The target is a DUF6916 domain-containing protein from an Acidobacteriota bacterium, possibly a single domain of the full protein. Its site combines strands and loops with a helical edge, and mixes hydrophobic side chains with polar and acidic ones. The binder is a 118-residue nanobody.

Target sequence: MLDQLTIETFEPLVGTTFWLHTQDETGRRKIQLRLERAAKVMESEAAHLPRNPFSLYFLGPGSIYLEQKIYHLTQEDAFPEGLDIFLVPISKEANGYQYEAVFV

Starting nanobody: QVQLVETGGGLVQPGGSLKLSCAASGSISGIIRMGWYRQAPGKQRELVATMRGDGPFYSEDSVKGRFTISRDNAKNTVYLQMNSLKPEDTAVYYCNAVIYDGPLTDYWGQGTQVTVSS

Residues are numbered sequentially along each chain, not by an antibody scheme. All structures and changes in binding here are predictions, and none has been measured. Mutations are always in the nanobody. Each variant is built on and compared with the reference, the best design so far, and its mutations are kept only if it becomes the new reference.

## Variant 1: R33V, N96Q

In the starting nanobody, R33 of CDR1 rests on target V88 and forms a salt bridge with E100, while N96 of CDR3 hydrogen-bonds to target Q68. With R33V and N96Q, predicted affinity is lower, and no reliable pose emerges. Valine can neither pair with the acid nor donate a hydrogen bond to it, which may contribute.

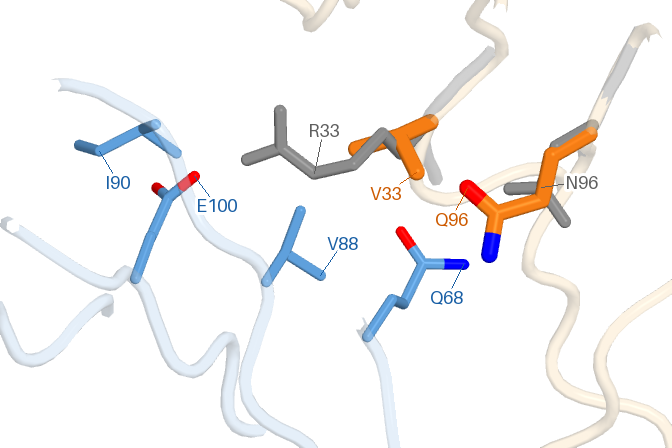
R33V and N96Q laid onto the reference pose near target Q68, V88 and E100, with old side chains gray, new ones orange and target residues blue. Each close-up shows one of several predicted models, with close polar atoms joined by dashes; only those that persist from model to model count as bonds in the text.

## Variant 2: R52N, D106L

R52N replaces a CDR2 arginine that forms salt bridges with target E45 and E100, and D106L replaces a CDR3 aspartate lying against target F86. Computed binding goes down. The complex is too uncertain to read, but a short, neutral asparagine plausibly leaves both acids poorly compensated.

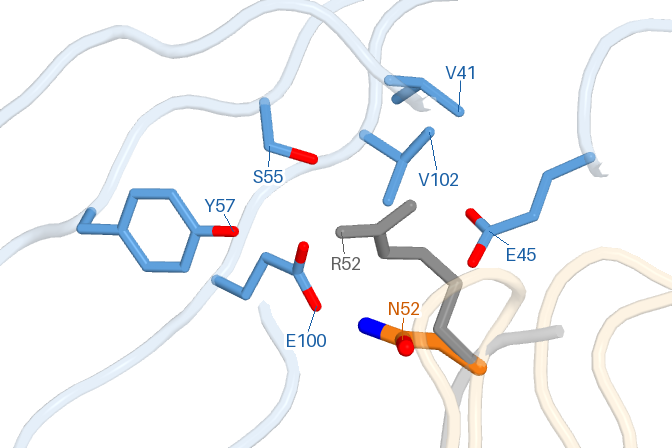
R52N laid onto the reference pose, with target E45, Y57 and E100.

## Variant 3: G55N, L104E

G55N adds a side chain where CDR2 grazes target E45, and L104E changes a CDR3 leucine packed against target F86 and V104. The variant comes out behind in the prediction, without a trustworthy pose. Placing a charge against two hydrophobic residues is a likely cost.

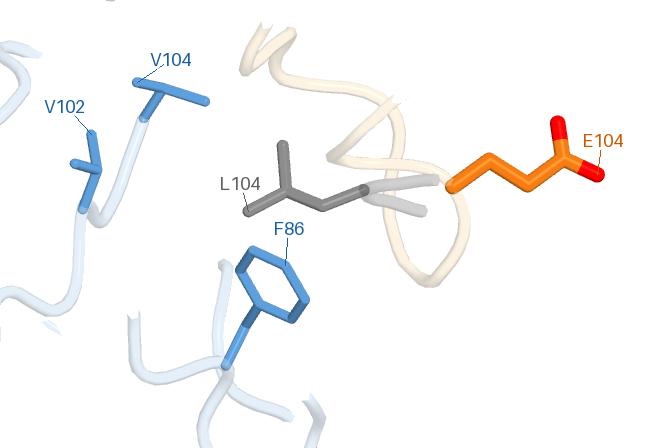
L104E beside target F86, V102 and V104.

## Variant 4: G55R, Y100F

G55R puts arginine at the glycine near target E45. Y100F removes the hydroxyl from a CDR3 tyrosine that sits on target L49, P50 and V104. The pair is expected to reduce affinity. Both look chemically reasonable, and with the placement unresolved, contacts do not explain the loss.

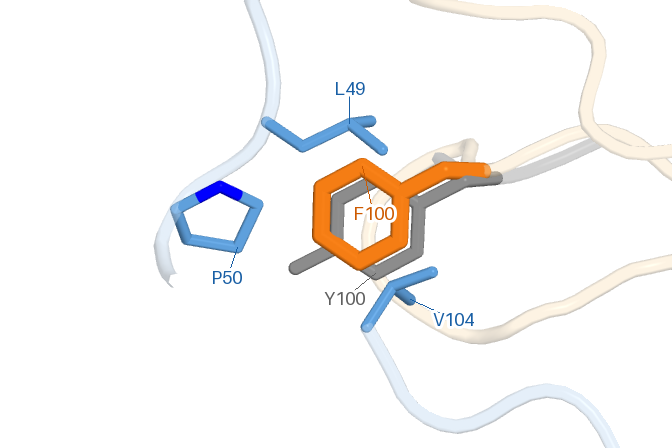
Y100F with target L49, P50 and V104.

## Variant 5: G55R, Y58F, Y100F

The same mutations, near target E45 and on the L49, P50 and V104 patch, are joined by Y58F, at a CDR2 tyrosine touching target I90. Predicted affinity is again lower than the reference's. No dependable pose appears, so Y58F does not rescue the pair, though its own effect is unknown.

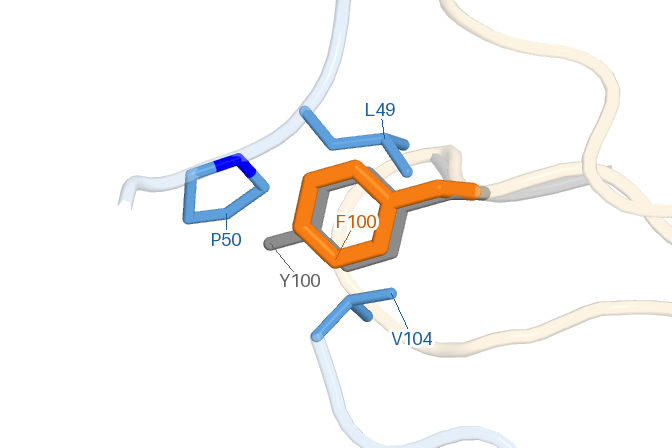
Y100F among target L49, P50 and V104.

## Variant 6: R33S, G53R, Y100A

R33S shortens the arginine on target V88 and E100, G53R enlarges a CDR2 glycine that brushes target E45, and Y100A removes the ring from target L49, P50 and V104. Computed binding falls, and the docking is uncertain. Trimming two large contact residues probably sacrifices too much packing.

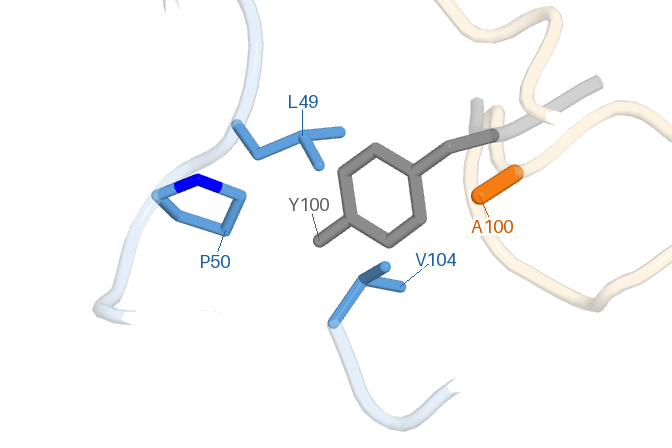
Y100A laid onto the reference pose, with target L49, P50 and V104.

## Variant 7: Y58I, V98W, D106I

Y58I alters the contact with target I90, while V98W and D106I alter CDR3 residues that both lean on target F86. This variant comes out behind in the prediction and has no settled pose. Tryptophan may crowd a space that valine fits, although the mutations cannot be separated.

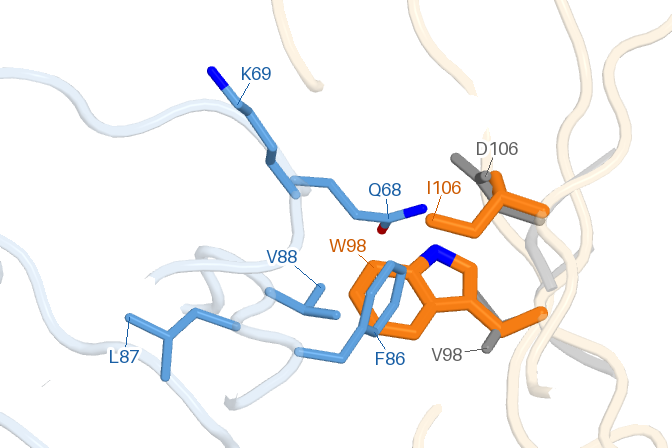
D106I and V98W laid onto the reference pose, near target Q68, F86 and V88.

## Variant 8: S29I, N96D

S29I changes a CDR1 serine in marginal contact with target H48, and N96D changes the hydrogen-bond partner of target Q68. Together they are expected to reduce affinity. No credible pose shows why, but aspartate cannot donate a hydrogen bond as asparagine can, and its charge may be costly to bury.

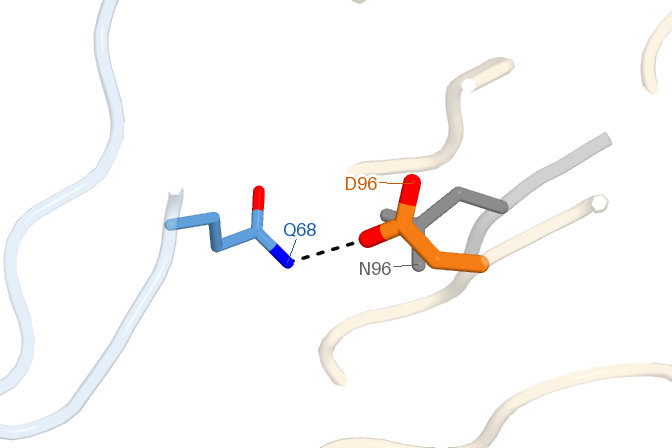
N96D next to target Q68.

## Variant 9: I32T, G53Q

I32T replaces a CDR1 isoleucine nestled against target L49 and V102, and G53Q extends the glycine close to target E45. Predicted affinity drops, with the binding mode left unclear. The smaller, more polar threonine may cover those hydrophobic residues less well.

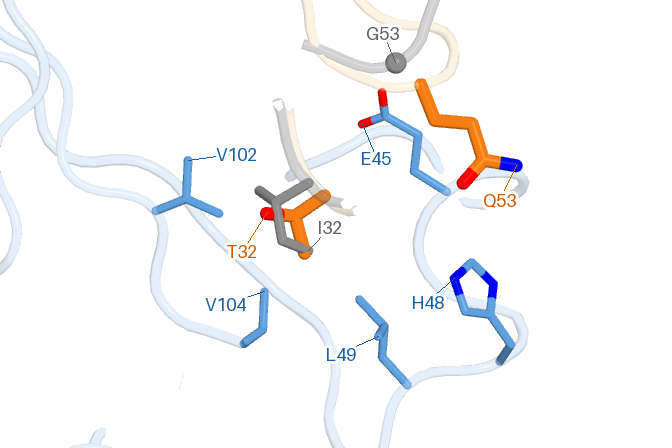
I32T and G53Q with target E45, H48, L49 and V102.

## Variant 10: G53R, Y58F

G53R lengthens the glycine beside target E45, and Y58F takes the hydroxyl off the ring on target I90. Computed binding goes up, and this variant becomes the reference.

R53 packs against and hydrogen-bonds to target H48, while F58 stays on I90. Nanobody D54 no longer sits near the like charge of target E45, though nanobody Y100 loses target L49 and nanobody L104 loses target V104. The new H48 contact and reduced repulsion may explain the gain. Neither mutation is tested alone, and each appears earlier in a losing combination.

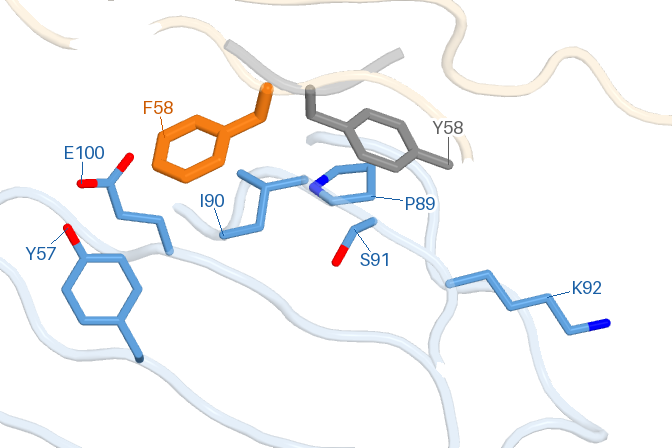
Y58F with target P89, I90 and K92.

## Variant 11: G55I, Y100F

G55I replaces a glycine whose backbone now hydrogen-bonds to target E45, and Y100F changes the ring resting on target P50 and V104. Predicted affinity is much lower, and the complex cannot be placed reliably. Glycine allows backbone shapes that branched isoleucine resists, so the mutation may disturb the loop's hold on E45.

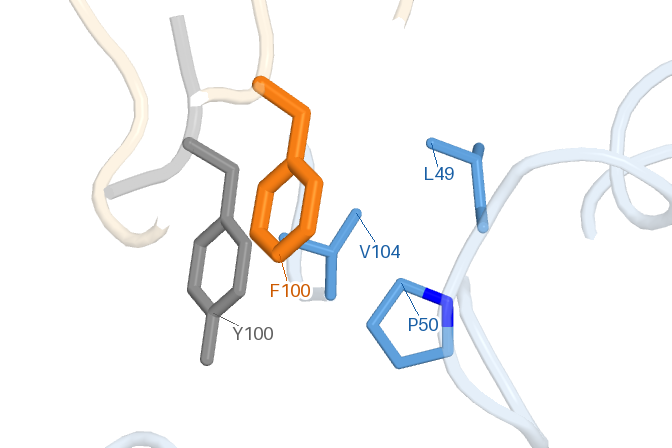
Y100F near target L49, P50 and V104.

## Variant 12: R33Y, N96Q

R33Y swaps the arginine on target V88 and E100 for an aromatic residue, and N96Q lengthens the amide bonded to target Q68. The result comes out behind in the prediction, with no convincing pose. N96Q is shared with variant 1, hinting that the longer side chain fits poorly, but both variants also change position 33.

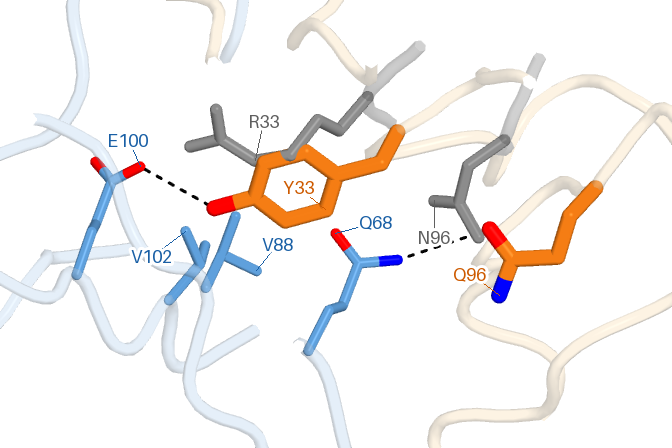
R33Y and N96Q with target Q68, V88, E100 and V102.

## Variant 13: R33Y, N96T, V98T

R33Y, at target V88 and E100, is now combined with N96T, opposite target Q68, and V98T, on target F86. Computed binding goes down, and the pose is again doubtful. Threonine has roughly valine's shape, but at 98 it may press an unwelcome hydroxyl against the F86 ring.

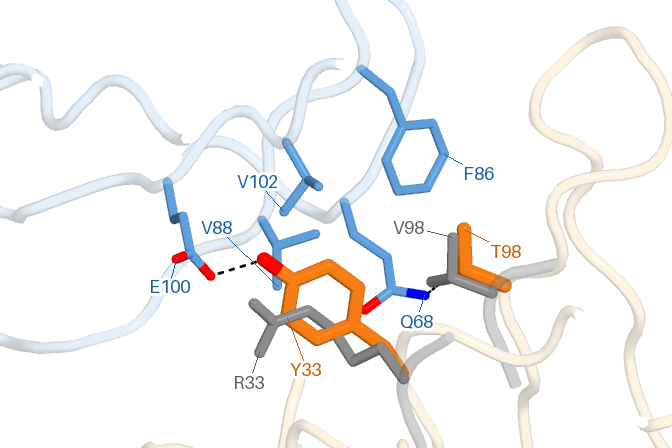
R33Y and V98T with target F86, V88, E100 and V102.

## Variant 14: R33Y, R53M, N96T

R33Y and N96T again replace the partners of target V88, E100 and Q68, while R53M replaces the arginine bonded to target H48. This set is expected to enhance affinity and becomes the reference.

Y33 covers target V88 and V102 and hydrogen-bonds to E100, so a ring with a hydroxyl seems to serve both the hydrophobic surface and the acid. M53 packs on target M42 and E45, and T96 keeps the bond to Q68. In the framework, Y37 gains contact with target E67 and shifts its hydrogen bond to the Q68 backbone, and Q44 bonds to the backbone of target Y65. Nanobody R52 lets go of target E45. Relative to variant 13, the difference lies in adding M53, keeping V98, or both.

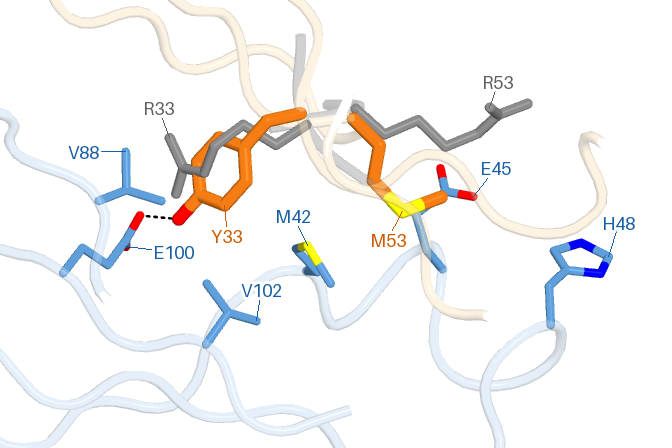
R33Y and R53M with target M42, E45, V88, E100 and V102.

## Variant 15: R52K, F58Y, Y100I

R52K changes an arginine that now lies on target V41 and M42 and pairs with E100. F58Y restores the hydroxyl beside target I90, and Y100I replaces the ring on target P50 and V104. Predicted affinity is lower.

K52 keeps the salt bridge but loses the packing, Y58 stays on I90, and I100 reaches only V104. Nanobody M53 loses its contacts, and D54 gives up a hydrogen bond to the target M42 backbone and approaches the like-charged E45. Thinner packing and renewed repulsion probably share the blame.

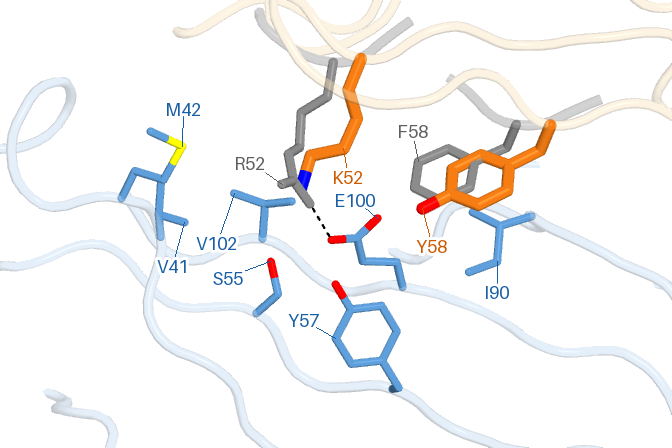
R52K and F58Y with target V41, M42, I90 and E100.

## Variant 16: G55I, Y100F

G55I now replaces a glycine with no steady target contact, and Y100F changes the ring on target P50 and V104. The variant comes out far ahead in the prediction and becomes the reference.

F100 adds target L49 to P50 and V104, while I55 makes no lasting contact. Nanobody R52 gains a hydrogen bond to target Y57 and packs on E100, F57 takes over target I90 from F58, and D54 leaves target M42. Phenylalanine likely suits the hydrophobic patch, and I55 may reshape CDR2. The same pair fares far worse in variant 11, perhaps because G55 there still bonds to target E45.

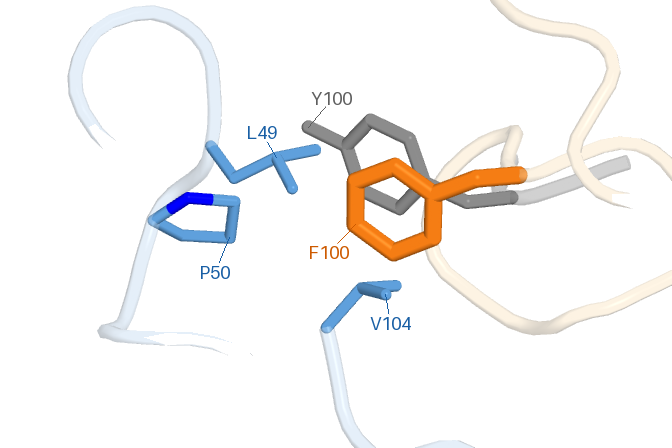
Y100F against target L49, P50 and V104.

## The resulting design

Variant 16 is the best overall, with a confidently modelled interface and much higher predicted affinity than the start. It carries R33Y, G53M, G55I, Y58F, N96T and Y100F.

Final nanobody: QVQLVETGGGLVQPGGSLKLSCAASGSISGIIYMGWYRQAPGKQRELVATMRMDIPFFSEDSVKGRFTISRDNAKNTVYLQMNSLKPEDTAVYYCTAVIFDGPLTDYWGQGTQVTVSS

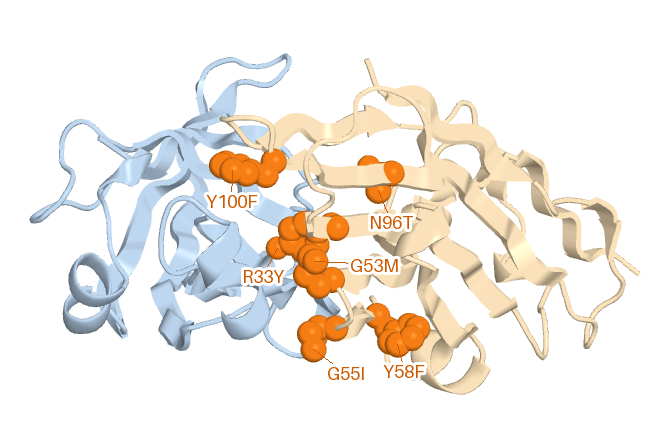
The whole final complex, with the target pale blue, the nanobody pale orange and side chains that differ from the start as orange spheres.

## What the target wants

The predictions favor hydrophobic cover with well-placed polar partners. In CDR3, that means phenylalanine at 100 on target L49, P50 and V104, V98 and L104 alongside D106 on target F86, and a small hydrogen-bonding residue at 96 for target Q68. Tyrosine at 33 spans target V88, V102 and E100, while arginine at 52 combines a salt bridge to E100 with packing on target V41 and M42. Nanobody I32 and M53 also cover target M42, and F57 covers target I90.

The framework contributes too: Y37 and W108 meet target E67 and Q68, R45 pairs with E67, and residues 44, 46 and 47 lie along target Y65.

The predictions disfavor combinations that shrink residue 33, 52 or 100, put polar or oversized side chains at 98 or a charge at 104, or bring nanobody D54 close to target E45. No mutation is tested alone, so these preferences are inferences, and a pair that lowers predicted affinity in one background can raise it in another.